# Designing a minibinder against PaaI

The target is phenylacetate-CoA oxygenase subunit PaaI from Acidimicrobiales.

Target sequence: MIELSEAAKAYLLAFADDEHMIGSRHANWIGLGPFLEEDLAFCSIAQDELGHALALYDMFVPTGEIDRFALLREPADYRSCALAELECPTWDLALVRHWLYDSAEALRWSALVGSEVDDLGALATQALRDEAFHAQHAEMFVERVVGDRAARSRIERALAEVLPVASSVWTPPDGEETAVAEGVVTRSSASLAMVWADQIRTQLDGLGLAVDPQLAQGLDELPPASTRHHRINQFDRFHTSLGEVISLDPSAIW

Starting binder: SGLGKHEFLRILRQRIELLKNGDSEDSIDSKRKSIFGIDDDNDRSKISILIIIVILIIMLFRH

This is the structural model for those sequences.
């Protein structure tokens, strides 16, 4: 474990919780996608995201405590964003969430490459290589799906549901200003959200997808930091499922 | 064990349960149809589940 400031820990916690939630949400789709090759892609993507979460937790959580910390904290102690926590009961919702989150994640890792925190820049460099494939997969899959009229309509309805919470990925972690000043991260969430919002708007226009102009215009409007302290309504059920295995034998050492 | 092992074991248990229940085909079919409106891959869902179970087991032993 590396000795870190409280701002660094808070920043890493929020990102680690985001990566954990998104990895677990993607894992729920393994074997349930429309094509076998998408199932294999989601295996790899889920493994990468959970590996990122583990590596981030390992920077500030004692090694023997990581599994319990990741899986068994009280709901109020998680700092994940609403987009990462979102329950996606259909494939179209899962695909849109995957696309929006991965696009943001690539920018979040890019802002960590120059980090002053030991080993974090190297982790970010490796994670960016993983994310290049994730983003390409998301874009290619969206492009394939929107070529069909019925699927396009489903994607447009999914966007209407997901876009209102999409900017939550940019909710600043506690003490982000201090983390930036200390060099933990090289750019603020506000700065990255602007780049991300422009990218998403460009992609939506290029695909000709019909979205509410107010939702598209507002993509870089950040929620207050306090929103990372609140769970989505469905979180308790999700949290129970996260602890399912470890709760079977709490004394087990894996 | 690592975070990934917990999660993939959780998913493995769910996929085994889907395979055992017999009516997993309708649930899986509903999810797959939601994006494409296509039934053709429906007949492969049990085979897909078996392949995924094997892959999950392999991933668990690798990590």
């Amino acid at each position: 474990m590396i000795e870190l400031s409280e701002a660094a820990k808070a920043y890493l916690l929020a990102f680690a919780d985001d990566e954990h939630m998104i990895g677990s949400r993607h894992a729920n789709w393994i074997g349930l996608g429309p094509f076998l090759e998408e199932d294999l892609a989601f295996c790899s993507i889920a493994q990468d995201e959970l590996g990122h979460a583990l590596a981030l937790y390992d920077m500030f959580v004692p090694t023997g405590e990581i599994d319990r910390f990741a899986l068994l904290r009280e709901p109020a102690d998680y700092r994940s964003c609403a987009l990462a926590e979102l329950e996606c009961p259909t494939w179209d919702l899962a695909l849109v969430r995957h696309w929006l989150y991965d696009s943001a994640e690539a920018l979040r890792w890019s802002a960590l490459v120059g980090s002053e925190v030991d080993d974090l820049g190297a982790l970010a460099t490796q994670a960016l290589r993983d994310e290049a494939f994730h983003a390409q997969h998301a874009e290619m899959f969206v492009e394939r799906v929107v070529g069909d009229r019925a699927a396009r309509s489903r994607i447009e309805r999914a966007l209407a549901e997901v876009l209102p919470v999409a900017s939550s990925v940019w909710t600043p972690p506690d003490g982000e200003e201090t983390a930036v000043a200390e060099g933990v991260v090289t750019r603020s969430s506000a700065s990255l959200a602007m780049v991300w919002a422009d990218q998403i708007r460009t992609q939506l226009d290029g695909l000709g997808l019909a979205v509410d102009p107010q939702l598209a215009q507002g993509l870089d409007e950040l929620p207050p930091a306090s929103t990372r302290h609140h769970r989505i309504n469905q979180f308790d059920r999700f949290h129970t499922s996260l602890g399912e295995v470890i709760s079977l034998d709490p004394s087990a050492i894996w | 064990s690592g975070l990934g092992k917990h999660e993939f074991l959780r998913i493995l248990r769910q996929r085994i349960e889907l395979l055992k229940n017999g009516d997993s085909e309708d649930s899986i079919d509903s999810k797959r149809k939601s994006i494409f409106g296509i039934d053709d891959d429906n007949d492969r869902s049990k085979i897909s589940i078996l392949i995924i179970i094997v892959i999950l087991i392999i991933m668990l032993f690798r990590h």

All structures and changes in binding described here are computed predictions, not measurements.

## Helices 2 and 3 at the target's I30–P34 loop

The first variant combines R32Q and I52V. Binder R32 hydrogen-bonds to the backbone of target G33 and P34, while I52 rests against target I30, G31 and D39. The pair is predicted to be harmless but no improvement, so the starting design remains the running best. The new contacts cannot be modelled reliably.

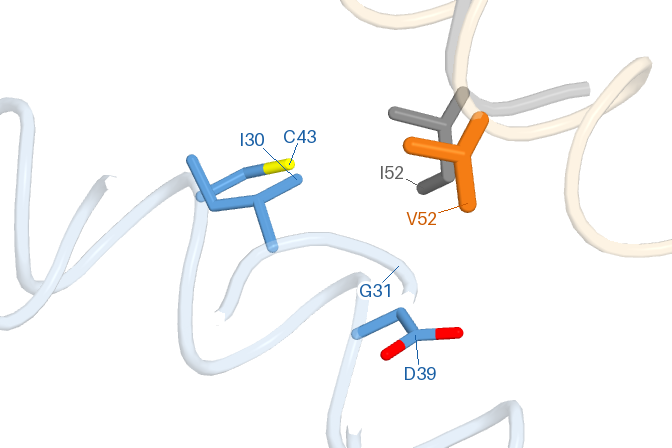
I52V, with the old side chain gray, the new one orange, and target I30, G31, D39 and C43 blue. Here and below, any dashes link polar atoms that lie close in one sampled model; the text goes by what most predictions agree on, which may be fewer bonds.

## Helix 1 and the loop after helix 2

Next come L3D, E7L, F8V and R13H, all in helix 1. L3 sits among target H20, Y57, A70 and L71, and E7 hydrogen-bonds to target S24. F8 touches target I30, A46 and Q47, and R13 forms a salt bridge with target E244. Predicted affinity is lower. The pose is uncertain, but putting aspartate in a largely nonpolar pocket is a plausible cost.

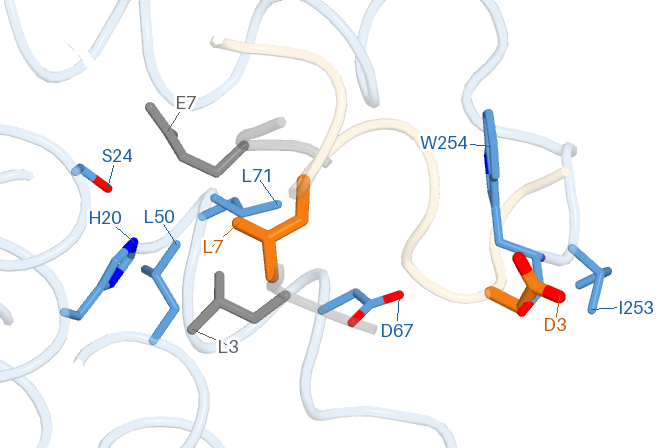
E7L and L3D, laid onto the earlier pose, near target H20, S24 and L71.

E7P, L9N, R10Y and R15D alter the same helix. Besides E7's bond to target S24, they involve L9's contacts with target V245 and W254, R10's hydrogen bond to target N28, and R15's bonds to the target backbone at N28 and I30. This variant scores below the running best. No dependable pose emerges, though proline could distort the helix and aspartate cannot donate arginine's hydrogen bonds.

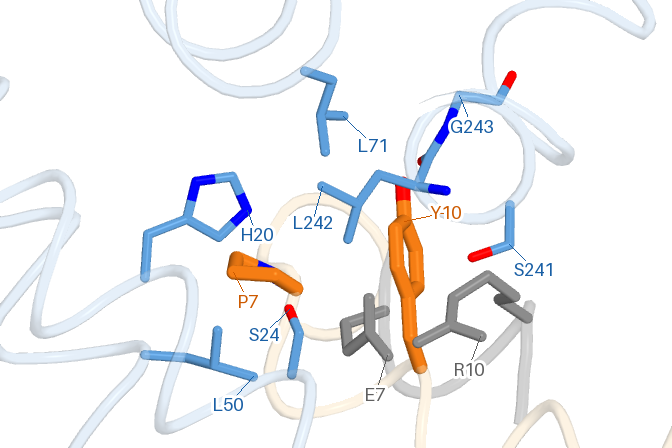
R10Y and E7P, laid onto the earlier pose, near target S24, S241 and L242.

L3V shortens the leucine beside target Y57, and R10E reverses a charge next to target N28 and E244. Together they are predicted to be harmful. The resulting contacts are unclear, but valine may underfill the pocket, and glutamate may repel target E244.

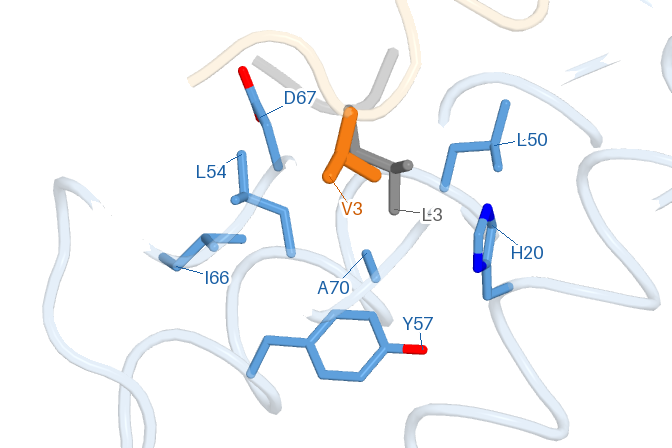
L3V among target H20, Y57 and A70.

L3F enlarges that pocket residue and comes with I11K, K31I and M59E. I11 lies against target A27 and N28, K31 grazes target P89 and W91, and M59 meets target C43 and Q47. The result is expected to be a weaker binder. Without a trustworthy pose, two new charges at packed positions are only suspects.

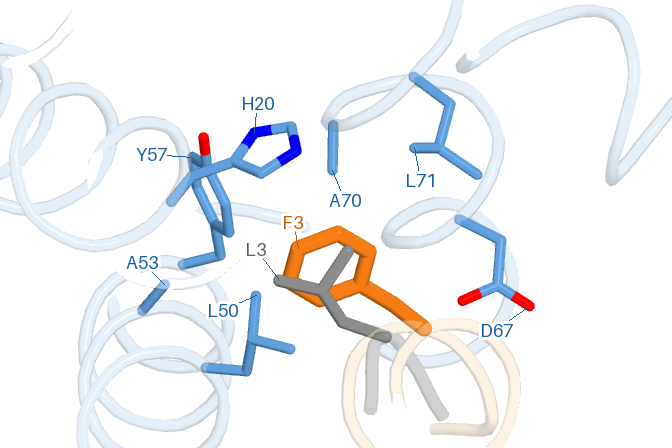
L3F among target H20, Y57, A70 and L71.

R10E returns, again replacing the partner of target N28, now with F36L. In the binder's loop, F36 nestles against target P34, F35, F141 and V145. This variant is predicted to bind worse, and its placement is uncertain. Both variants carrying R10E lose ground, which fits charge repulsion, but neither isolates it.

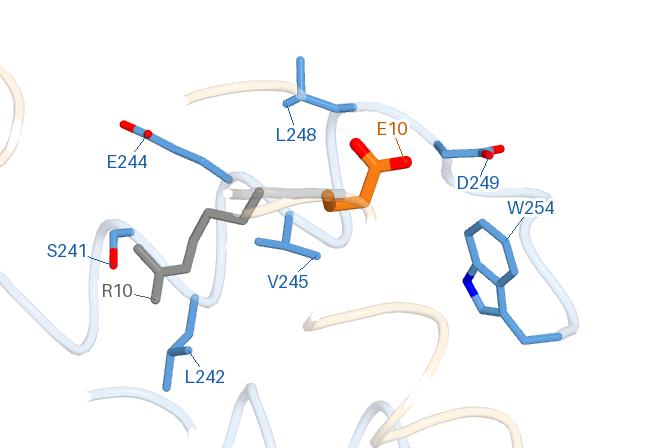
R10E near target S241, E244 and D249.

L9I and I35F keep both positions hydrophobic. L9 touches target V245 and W254, and I35 leans on target W91. Predicted affinity is about unchanged, and neither replacement is kept. The contacts are unresolved, but both sites may tolerate other nonpolar shapes.

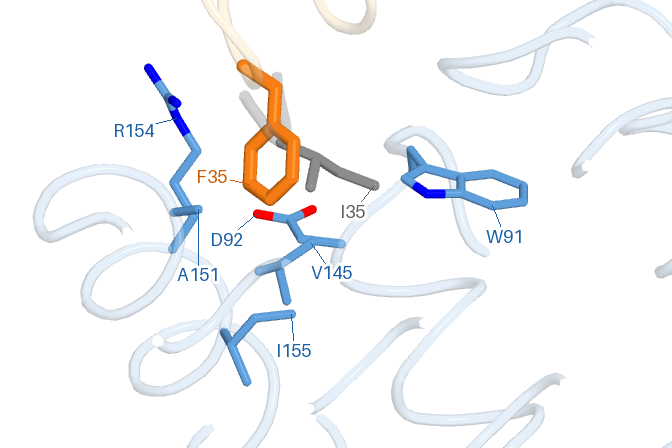
I35F near target W91, V145 and I155.

Another variant carries F8W, I11F, R13S and F36D. The first two enlarge residues lying against target I30 and A27, respectively. R13 pairs with target E244, and F36 occupies the patch around target V145. The combination scores below the running best, with no reliable pose. Crowding along helix 1, the missing salt bridge or a charge on the hydrophobic patch could each contribute.

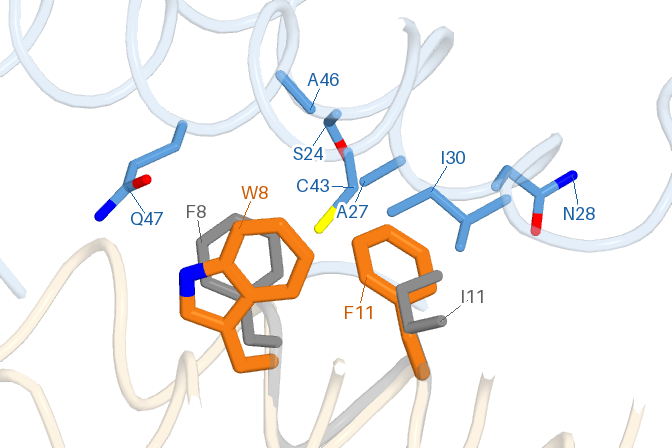
F8W and I11F near target A27, N28, I30 and Q47.

L9F, I11A and R13H change the residues facing target V245, A27 and E244, respectively. They are predicted to be harmful as a set. The geometry is uncertain, but alanine offers less packing surface, and mostly neutral histidine is a poor salt-bridge partner.

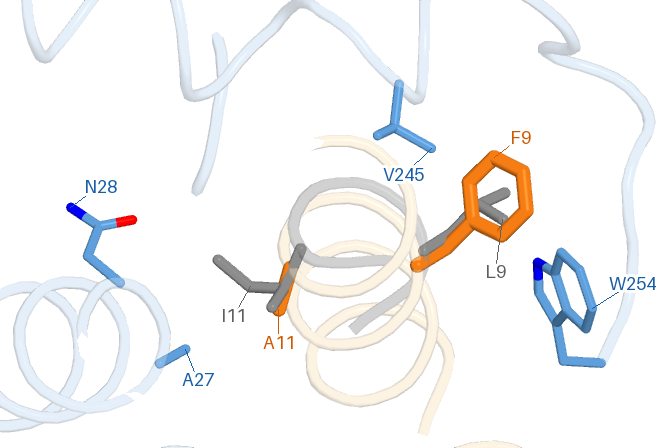
L9F and I11A near target A27, N28, V245 and W254.

## Polar contacts along helices 1 and 3

H6Y and M59R are also made on the starting design. H6 hydrogen-bonds to target D67 and touches target L71, I246 and W254, while M59 lies against target C43 and Q47. The variant is predicted to bind better and becomes the running best. Y6 now hydrogen-bonds to target D249 instead and adds contact with target V245. R59 keeps methionine's contacts and adds hydrogen bonds to target S44 and Q47. Both combine packing with a polar tip that reaches farther, so either could explain the gain.

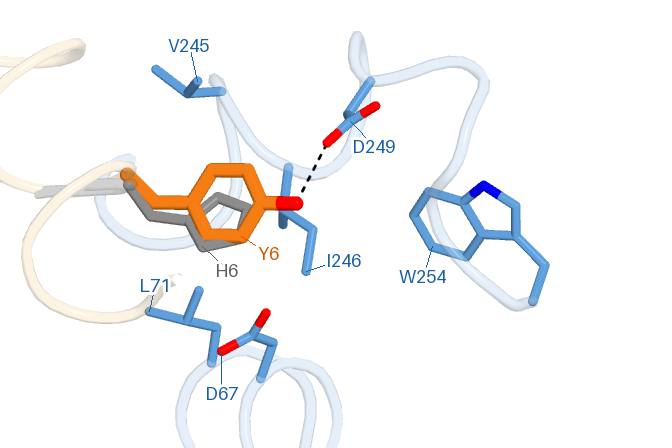
H6Y among target D67, V245, I246 and D249.

On that background come L9I and Q14R. L9 now touches only target V245, and Q14 just brushes target N28. Predicted affinity is higher, and both are carried forward. I9 preserves the contact with target V245, while R14 forms a salt bridge with target E244. That charge pair is the likelier cause, although it is never tested alone.

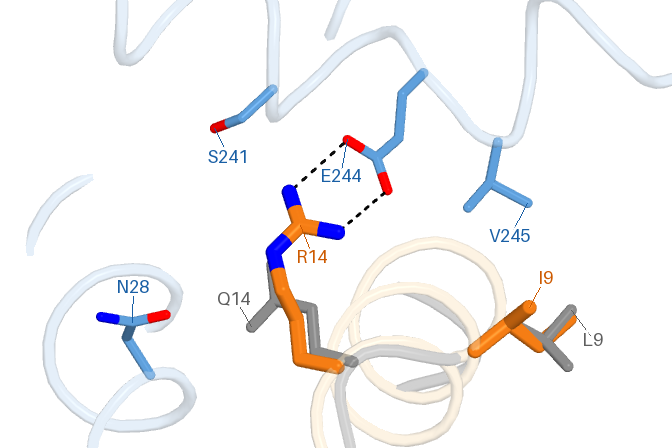
L9I and Q14R near target N28, E244 and V245.

G2Y, E7Q and S48Q follow. G2's backbone bonds to target D67, E7 bonds to target S24 and touches target A27 and L50, and S48 has no steady partner. This variant scores above the running best and replaces it. Y2 keeps the backbone bond, Q7 trades target S24 for the backbone of target L242, and Q48 has no stable contact at this stage. Removing a negative charge near the target's acidic E244–D249 stretch may help.

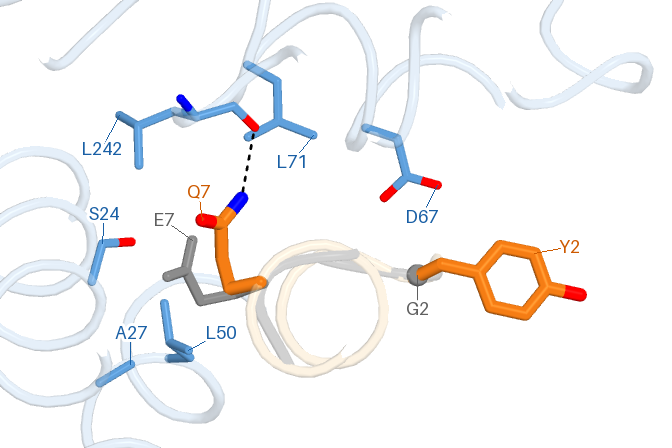
E7Q and G2Y near target S24, D67 and L242.

The next set is G4E, R14M, R44H and R62Y. G4 lightly touches target L50, R14 pairs with target E244, and R62 has no lasting contact. R44 forms a salt bridge with target D39 and bonds to the target backbone at G31 and G33. Predicted affinity is far lower, so the set is dropped. No convincing pose is found, but removing two salt-bridging arginines while adding a glutamate probably suits this acidic surface poorly.

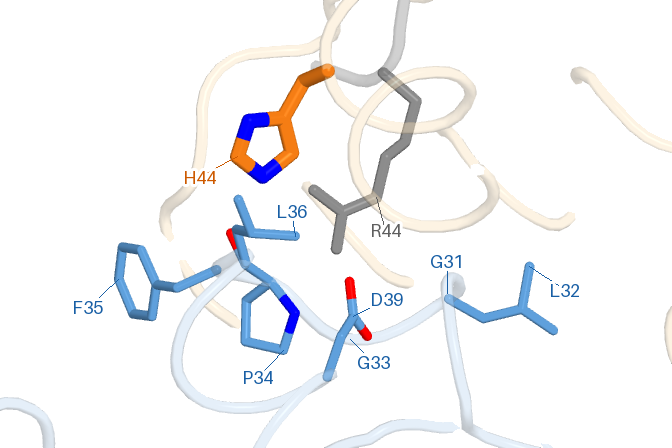
R44H, laid onto the earlier pose, near target G31, G33 and D39.

## The target's W91 patch and the packing face of helix 1

G4V comes with three loop replacements, I35W, F36P and I38A. G4 skims target L50, I35 touches target W91, F36 now contacts target W91 and V145, and I38 has no regular partner. The variant is expected to be a stronger binder, and all four are kept.

The pose shifts, and W35 settles among target P34, W91, D92, F141, V145, A151, R154 and I155. P36 meets target V145, D148 and A151, V4 rests on target L50, and A38 reaches target F35. Tryptophan seems to take over as the loop's aromatic anchor, which could explain why F36 is dispensable here although earlier variants lacking it fare worse.

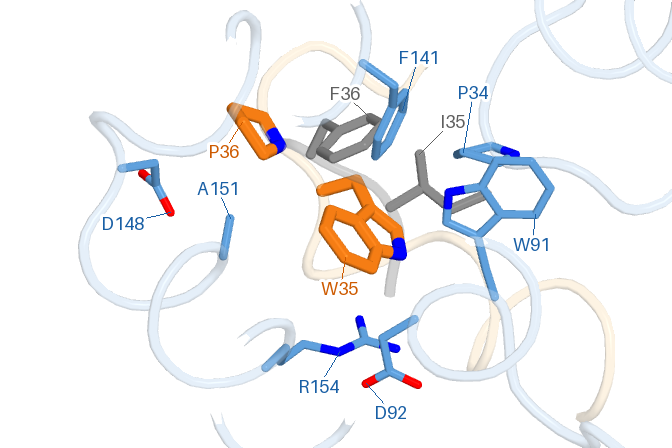
I35W and F36P near target W91, F141 and R154, with the old binder laid onto the new pose.

I11A is now paired with S34T. I11 covers target A27 and N28, and S34 hydrogen-bonds to target R154. The pair is predicted to be harmful and is discarded. A11 scarcely reaches target A27, and neighbouring R10 switches its hydrogen bond from target N28 to S241. T34 still bonds to target R154 through its backbone, so lost packing at position 11 is the likelier cost.

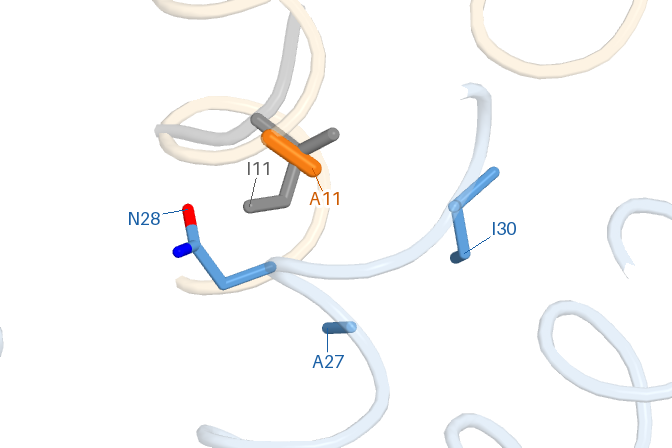
I11A beside target A27, N28 and I30.

F8L and K33G shrink two side chains. F8 contacts target I30, Q47 and L50, while K33 has no consistent partner. The variant is predicted to bind better and becomes the running best. L8 touches only target Q47 and G33 has no steady contact, so their own contacts do not explain the gain. Nearby, binder K31 gains a backbone-to-backbone hydrogen bond with target W91, and binder R32 regains its bond to target G33. Glycine's flexibility may let the loop settle this way.

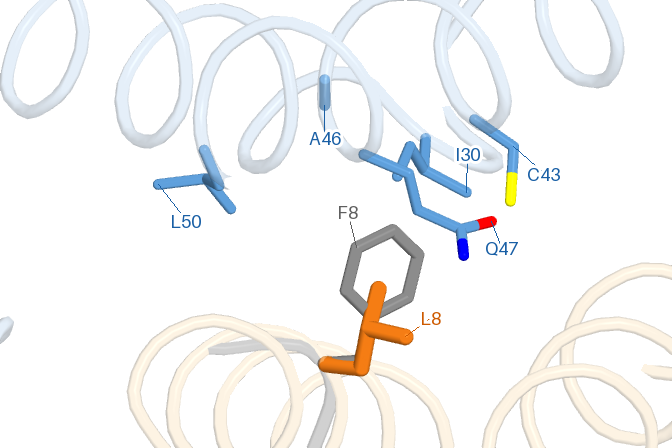
F8L near target I30, Q47 and L50.

## The whole interface

That variant is the overall best and is predicted to bind far better than the start. It carries G2Y, G4V, H6Y, E7Q, F8L, L9I, Q14R, K33G, I35W, F36P, I38A, S48Q and M59R, and its interface is modelled with confidence.

Final binder: SYLVKYQLIRILRRRIELLKNGDSEDSIDSKRGSWPGADDDNDRSKIQILIIIVILIIRLFRH

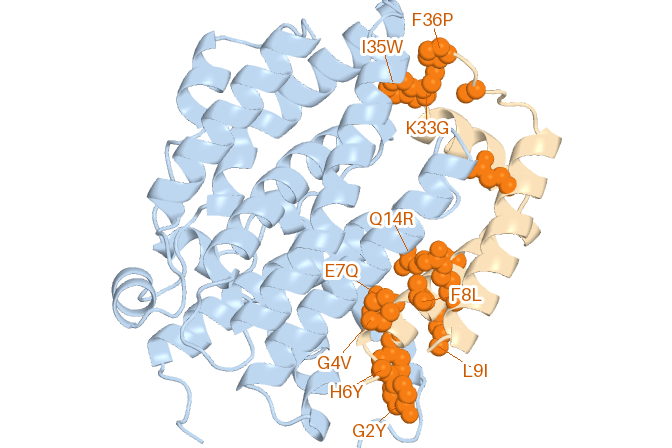
The final complex, with the target pale blue, the binder pale orange and side chains that differ from the start as orange spheres.

Since replacements always come in groups, each position's preference is an inference. On binder helix 1, the predictions favor aliphatic side chains at 3, 4, 8, 9 and 11, with tyrosine at 6 and glutamine at 7 supplying hydrogen bonds. Arginines at 10, 14 and 15 engage target N28, E244 and the I30 backbone.

In the binder's loop, they favor a large aromatic at 35 for the target's W91 patch, accompanied by G33 and P36. On helix 3, I51 and I52 provide packing against target L36, while long polar side chains add hydrogen bonds: Q48 ends up reaching target G33 and D39, and R59 reaches target S44 and Q47.

The predictions argue against acidic residues at binder positions 3, 10 and 36, trimming I11 to alanine, and stripping away the arginines that face the target's carboxylates and backbone carbonyls.